# Design review: a minibinder against a Glycomyces YbaB/EbfC protein

The starting design is a 77-residue minibinder that sits across a strand and a helix of its target, a YbaB/EbfC family nucleoid-associated protein from Glycomyces. All structures and outcomes here are computed predictions, untested by experiment.

Target sequence: MSDSSEAMQARTREIERMAAEARGEAVSEHGEVRVVAAAGGRIEELDLRMSAFELSGLELGELIVSTLRSAESQLDAQLTSAIQAAMGSLGAFTTEEEGR

Starting binder sequence: SDEDDEERVVEWLKEFLEPLKDKGLIDEEGVKAITKVVKEIVKEVSSEELKLAYILLYVLDLVFGNGKDVKVKVTED

The two are predicted to dock like this:
Amino acid sequence: MSDSSEAMQARTREIERMAAEARGEAVSEHGEVRVVAAAGGRIEELDLRMSAFELSGLELGELIVSTLRSAESQLDAQLTSAIQAAMGSLGAFTTEEEGR
Amino acid sequence: SDEDDEERVVEWLKEFLEPLKDKGLIDEEGVKAITKVVKEIVKEVSSEELKLAYILLYVLDLVFGNGKDVKVKVTED
Repeated sequence: MSDSSEAMQARTREIERMAAEARGEAVSEHGEVRVVAAAGGRIEELDLRMSAFELSGLELGELIVSTLRSAESQLDAQLTSAIQAAMGSLGAFTTEEEGR
Repeated sequence: SDEDDEERVVEWLKEFLEPLKDKGLIDEEGVKAITKVVKEIVKEVSSEELKLAYILLYVLDLVFGNGKDVKVKVTED
């Protein structure tokens, strides 16, 4: 019982590492806004073109939020795929490589 | 004329911040703090395009940068 706890802790640390390294990117429909999101929905990059300033305040605010949501969705998808691949290739239900 | 510009920029700013507030990226105290700084930017910068660029860079750095390694930039078309 306690040996499987150690394997679970190691798996948790790996998942946390993958999450910390995951990134998502999105660009608005007309290219005014590009966002790169990192873990926890944090923005890592935010690029605006000067054409973004032709928008009203509300339009630009909504565009940034919608672009961020798209980057977050891409981040979630990429993280899910990476975790699934890592868990599948490592035999997620085996602990034979740890403590035996 | 300067007061008219200030009113227009503050109104634009209020509209800009609304979606950010709705998403929970900033609260009312943040809006007050940003508005105070924006009024100073309006006094110091005469070009409308530069006012909005400075305001956007300041707000985006404050809300999203939060003193971390965030790359915020504005690119000419």

Binder Lys71, Lys73 and Thr75 pair through backbone hydrogen bonds with the target stretch from Glu44 to Met50. The binder's first helix lays Trp12, Glu15, Phe16, Pro19 and Lys23 along the target helix that begins at Gly57. From its third helix, Leu56, Leu60 and Phe64 cover target Ile43, Leu46, Leu48 and Phe53.

Each design mutates the reference, the best binder so far, and is compared with it.

## Phe16Asp

With Phe16Asp, the design ranks far lower and has no reliable bound pose. Phe16 covers target Gly57, Leu60, Gly61 and Ile64, where the glycines leave room for a ring. Aspartate probably fails to fill that space and puts a charge in a nonpolar patch.

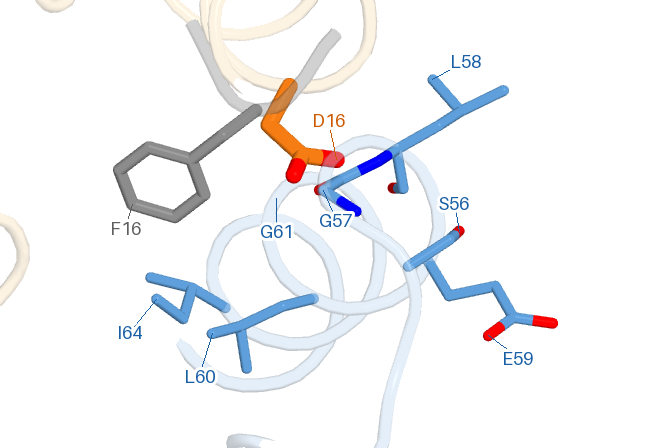
Phe16Asp is overlaid on the earlier pose near target Gly57, Leu60, Gly61 and Ile64, with the old side chain gray, the new one orange and target residues blue. Each close-up shows one of several predicted models, with close polar atoms joined by dashes; some don't hold up in repeat predictions, and the text doesn't count them.

## Pro19Lys, Leu20Glu and Leu52Phe

These mutations are predicted to diminish binding sharply. In the reference, Pro19 rests on target Leu58, Gly61 and Glu62, Leu20 grazes target Gly61 and Val65, and Leu52 grazes target Phe53. Long charged side chains may fit poorly between the helices, but the variant cannot be placed reliably and no single cause is isolated.

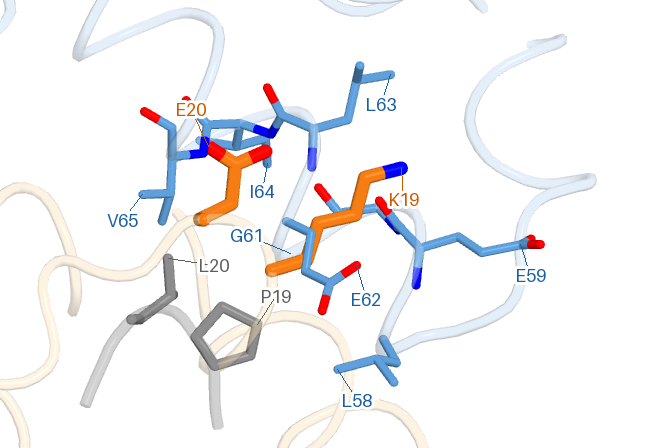
Pro19Lys and Leu20Glu are overlaid on the earlier pose beside target Leu58, Gly61, Glu62 and Val65.

## Lys23Asn

Lys23Asn ranks higher and becomes the reference. The lysine forms a salt bridge with target Glu72 but lies near the like charge of target Arg69. Asparagine hydrogen-bonds to that arginine and keeps the contact with target Val65. Relieving the repulsion plausibly outweighs losing both the salt bridge and Trp12's hydrogen bond to the backbone of target Leu55.

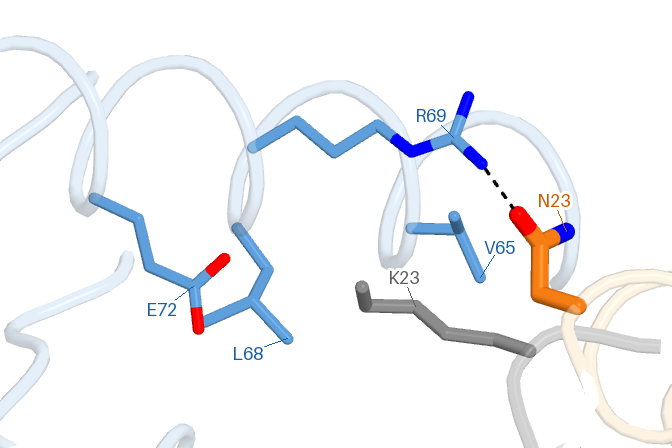
Lys23Asn is shown with target Val65, Leu68, Arg69 and Glu72.

## Phe16Trp and Lys73Glu

The pair ranks far lower, leaving no dependable pose. Tryptophan may be too bulky for Phe16's seat over target Gly57 and Gly61, while glutamate on the binder strand would bring a negative charge beside target Asp47. Either could be responsible.

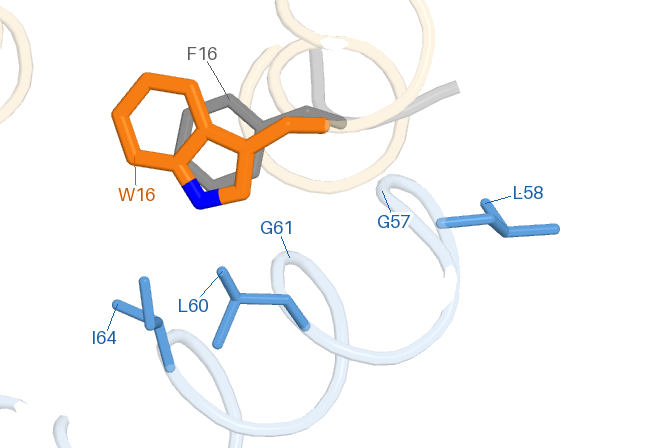
Phe16Trp appears against target Gly57, Leu60, Gly61 and Ile64.

## Phe16His, Gly65Ala and Lys71Tyr

Predicted binding is greatly diminished by this combination, and the binder's placement is uncertain. Histidine is more polar than the Phe16 ring, which may suit the target helix poorly. However, Gly65 lies in a loop skimming target Arg42 and Lys71 leans on target Glu45, so those mutations could also contribute.

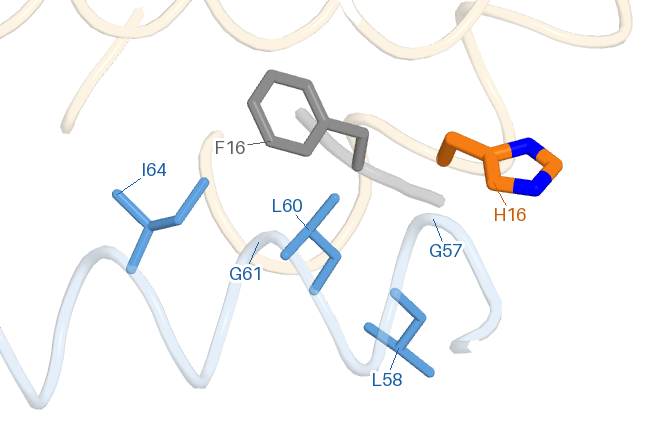
Phe16His is drawn with target Gly57, Leu60, Gly61 and Ile64.

## Glu15Asp and Glu76Pro

This design ranks about level with the reference and is not kept. The shorter Asp15 still reaches target Gly57 and Leu58, while Pro76 retains little of the glutamate's contact with target Met50. Neither glutamate seems essential.

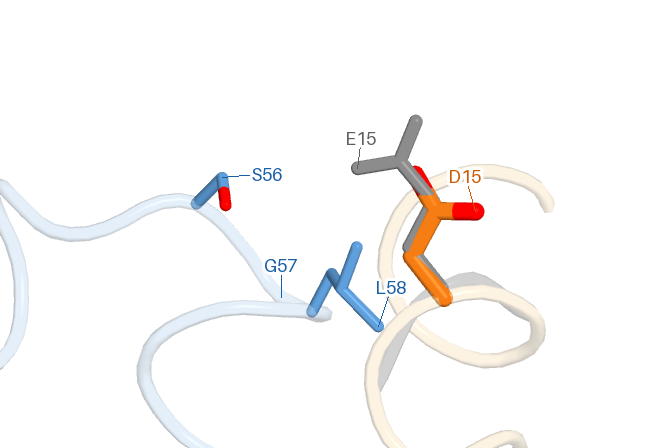
Glu15Asp is shown beside target Ser56, Gly57 and Leu58.

## Lys73Thr

Lys73Thr leaves the ranking essentially unchanged, so lysine stays. Threonine replaces packing against target Asp47 with a hydrogen bond to it, and the backbone bonds to target Leu46 and Leu48 persist. The preserved strand pairing may be why the swap is tolerated.

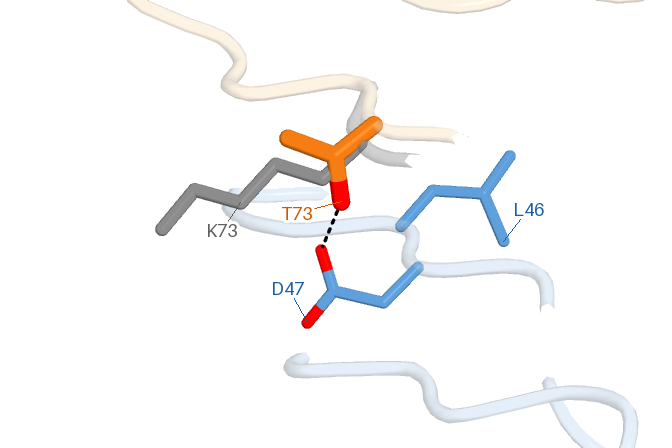
Lys73Thr appears with target Leu46 and Asp47.

## Glu18Asp and Asp69Asn

Together these mutations rank lower. Binder position 18 makes no lasting target contact in either form, and loop position 69 loses only a faint touch on target Glu44. The contacts do not explain the drop.

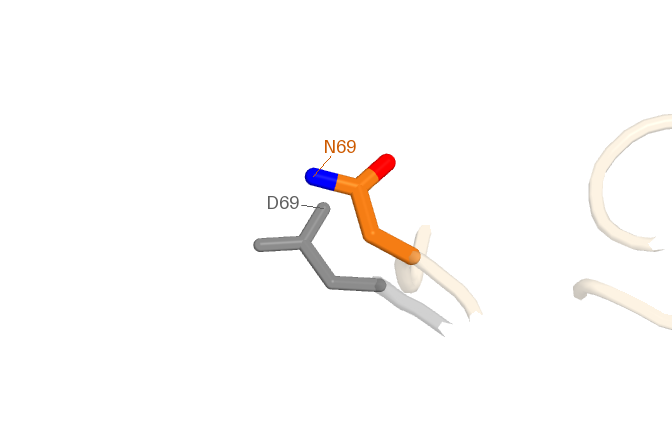
Asp69Asn is shown with no target residue near enough to draw.

## Leu20Phe and Val74Ile

This pair is predicted to boost binding, and both mutations join Asn23 in the reference. Leu20 only brushes target Val65, whereas Phe20 lies against target Gly61, Ile64 and Val65. On the strand, Ile74 meets target Met50 and Phe53 just as valine does. Fuller hydrophobic packing probably offsets Trp12's lost contact with target Leu60, though the two mutations' shares are unknown.

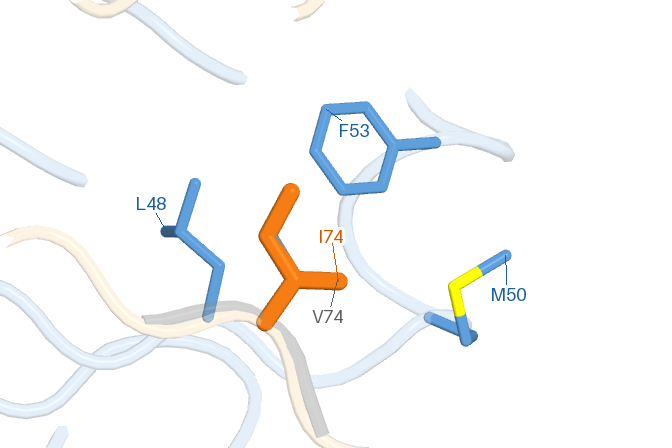
Val74Ile is drawn among target Leu48, Met50 and Phe53.

## Pro19Gly, Lys73Thr and Ile74Val

The design ranks far lower. Gly19 gives up most of proline's contact with target Leu58, Gly61 and Glu62, and may loosen the binder helix. Thr73, neutral when tried alone, again bonds to target Asp47, and Val74 keeps target Met50 and Phe53. Glycine is thus the likeliest cause, although the return to valine may matter. Contacts gained by binder Trp12 and Asn23 do not compensate.

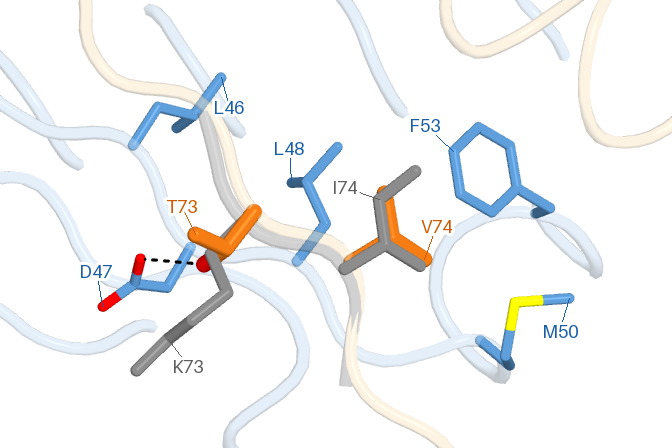
Lys73Thr and Ile74Val appear with target Leu46, Asp47, Leu48, Met50 and Phe53.

## Pro19Ala, Leu60Val and Asn66Gly

This combination ranks higher, and all three mutations carry forward. Ala19 keeps target Gly61 and Glu62 but leaves target Leu58, Val60 still meets target Leu46, and Gly66 largely releases target Arg42. Meanwhile, Trp12 regains its hydrogen bond to target Leu55 and its packing with target Ser56 and Leu60. Alanine is small and favors helices, so it may seat the first helix better, but it is not tested alone.

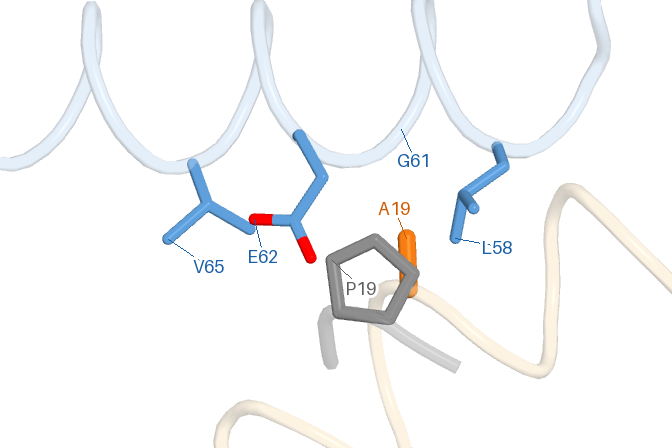
Pro19Ala is shown facing target Leu58, Gly61, Glu62 and Val65.

## Phe16Ile and Lys73Thr

These two mutations are predicted to diminish binding. Ile16 reaches target Gly57 and Gly61 but loses target Leu60 and Ile64. Binder Phe20 picks up target Ile64 as binder Phe64 lets it go. Since Thr73 makes the same contacts as when tried alone, the missing ring is the probable cause.

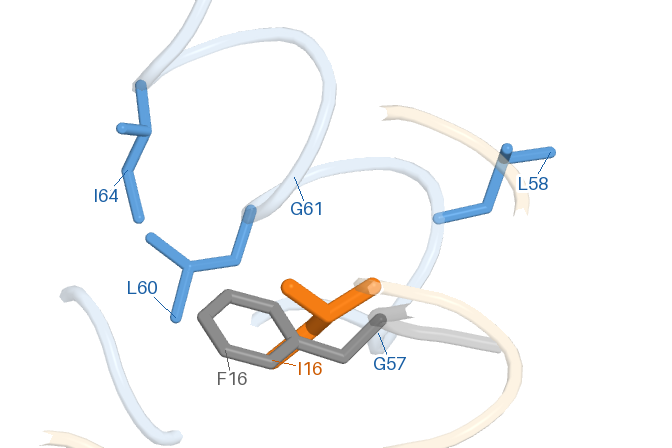
Phe16Ile is drawn with target Gly57, Leu60, Gly61 and Ile64.

## Phe16Ile, Lys73Thr and Glu76Asp

The three together rank lower. Ile16 again falls short of target Leu60 and Ile64, Thr73 bonds to target Asp47, and Asp76 scarcely reaches target Met50. A new hydrogen bond from Glu15 to the backbone of target Leu58, and Phe20's contact with target Ile64, apparently cannot replace the ring.

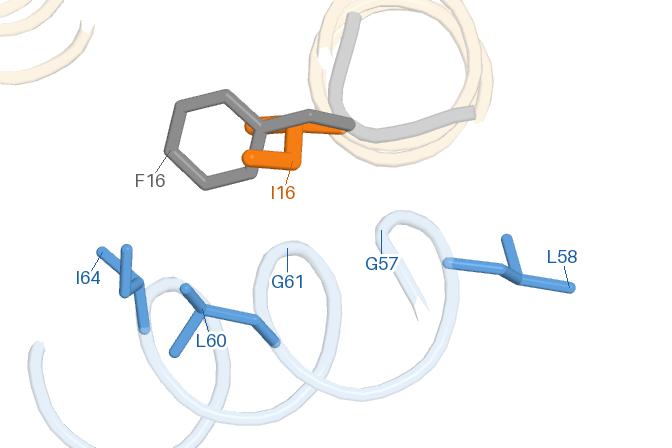
Phe16Ile appears beside target Gly57, Leu58, Leu60, Gly61 and Ile64.

## Glu48Pro and Lys73Thr

Predicted binding holds about steady with this pair, and the reference stands. Binder position 48, in the third helix, has no stable target contact before or after. Thr73 preserves the backbone pairing with target Leu46 and Leu48, here without a bond to target Asp47.

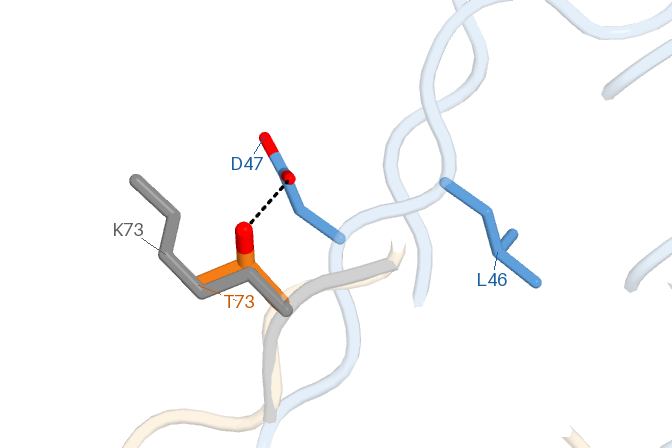
Lys73Thr is shown next to target Leu46 and Asp47.

## Trp12Thr, Val59Ile and Glu76Asp

This design ranks far lower. Trp12 bonds to the backbone of target Leu55 and covers target Ser56, Gly57 and Leu60, whereas Thr12 merely grazes that glycine. Binder position 59 stays off the interface. Asp76 loosens from target Met50, binder Asp77 loses its hydrogen bonds to target Ser51, and Phe64 leaves target Ile64. Removing the indole is probably the main cost, though the tail may add to it.

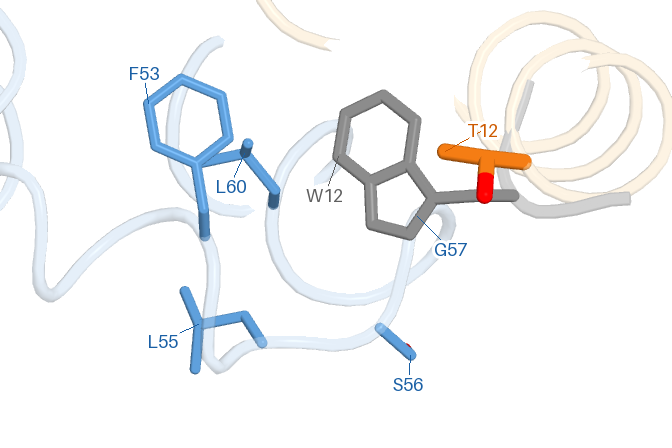
Trp12Thr is drawn with target Phe53, Leu55, Ser56, Gly57 and Leu60.

## Glu18Gln and Val59Ile

The ranking hardly moves with these mutations, and neither is adopted. Gln18 settles against target Leu58, which the glutamate only skims, while Ile59, like valine, makes no consistent target contact. The extra packing appears to add little.

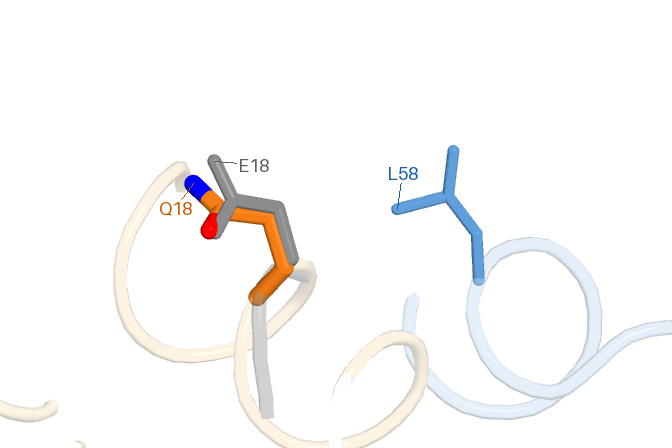
Glu18Gln appears beside target Leu58.

## Phe16Trp, Phe64Lys and Gly65Ser

This set is predicted to diminish binding greatly, and no trustworthy pose emerges. In the reference, Phe64 shares a backbone hydrogen bond with target Ile43 and nestles among target Ile43, Ile64 and Leu68, a poor setting for a lysine charge. Trp16 may crowd the target helix, and Ser65 may restrict the loop near target Arg42. These effects cannot be separated.

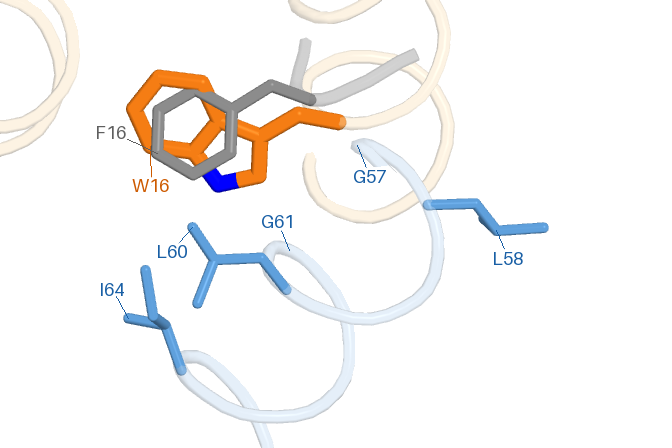
Phe16Trp is shown with target Gly57, Leu60, Gly61 and Ile64.

## The resulting design

The best design carries Pro19Ala, Leu20Phe, Lys23Asn, Leu60Val, Asn66Gly and Val74Ile. It ranks far higher than the start, and its interface is predicted with confidence.

Final binder sequence: SDEDDEERVVEWLKEFLEAFKDNGLIDEEGVKAITKVVKEIVKEVSSEELKLAYILLYVVDLVFGGGKDVKVKITED

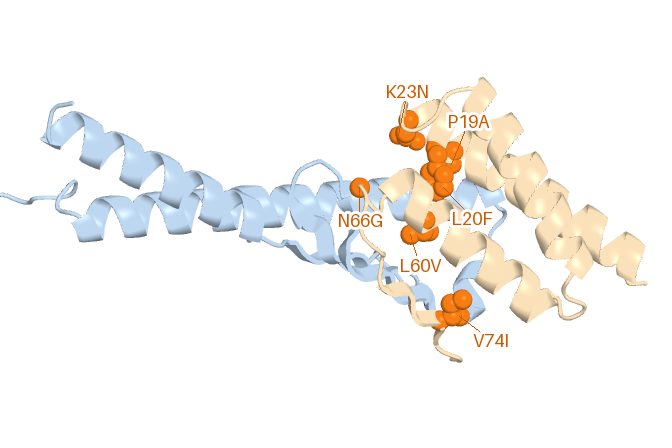
The final complex shows the target in pale blue and the binder in pale orange, with side chains that differ from the start as orange spheres.

## What this target wants from a binder

Along the target helix, the predictions favor aromatic binder residues, Trp12, Phe16 and Phe20, around a small helix-forming Ala19. Position 16 looks demanding: every design that replaces its phenylalanine ranks lower, although only aspartate is tested alone. At position 23, neutral asparagine is preferred to lysine. Its hydrogen-bond partner varies, ending as target Glu62, so shedding the charge may matter more than any one bond.

Along the target strand, the favored designs keep backbone pairing through binder positions 71, 73 and 75, with lysine or threonine acceptable at 73. Hydrophobic binder Leu56, Val60, Phe64 and Ile74 cover the adjoining nonpolar surface, and Asp77 bonds to target Ser51.

On evidence from combined mutations, the predictions argue against a small side chain at binder position 12, glycine at 19, charges at 19, 20 or 64, and an acid at 73 beside target Asp47.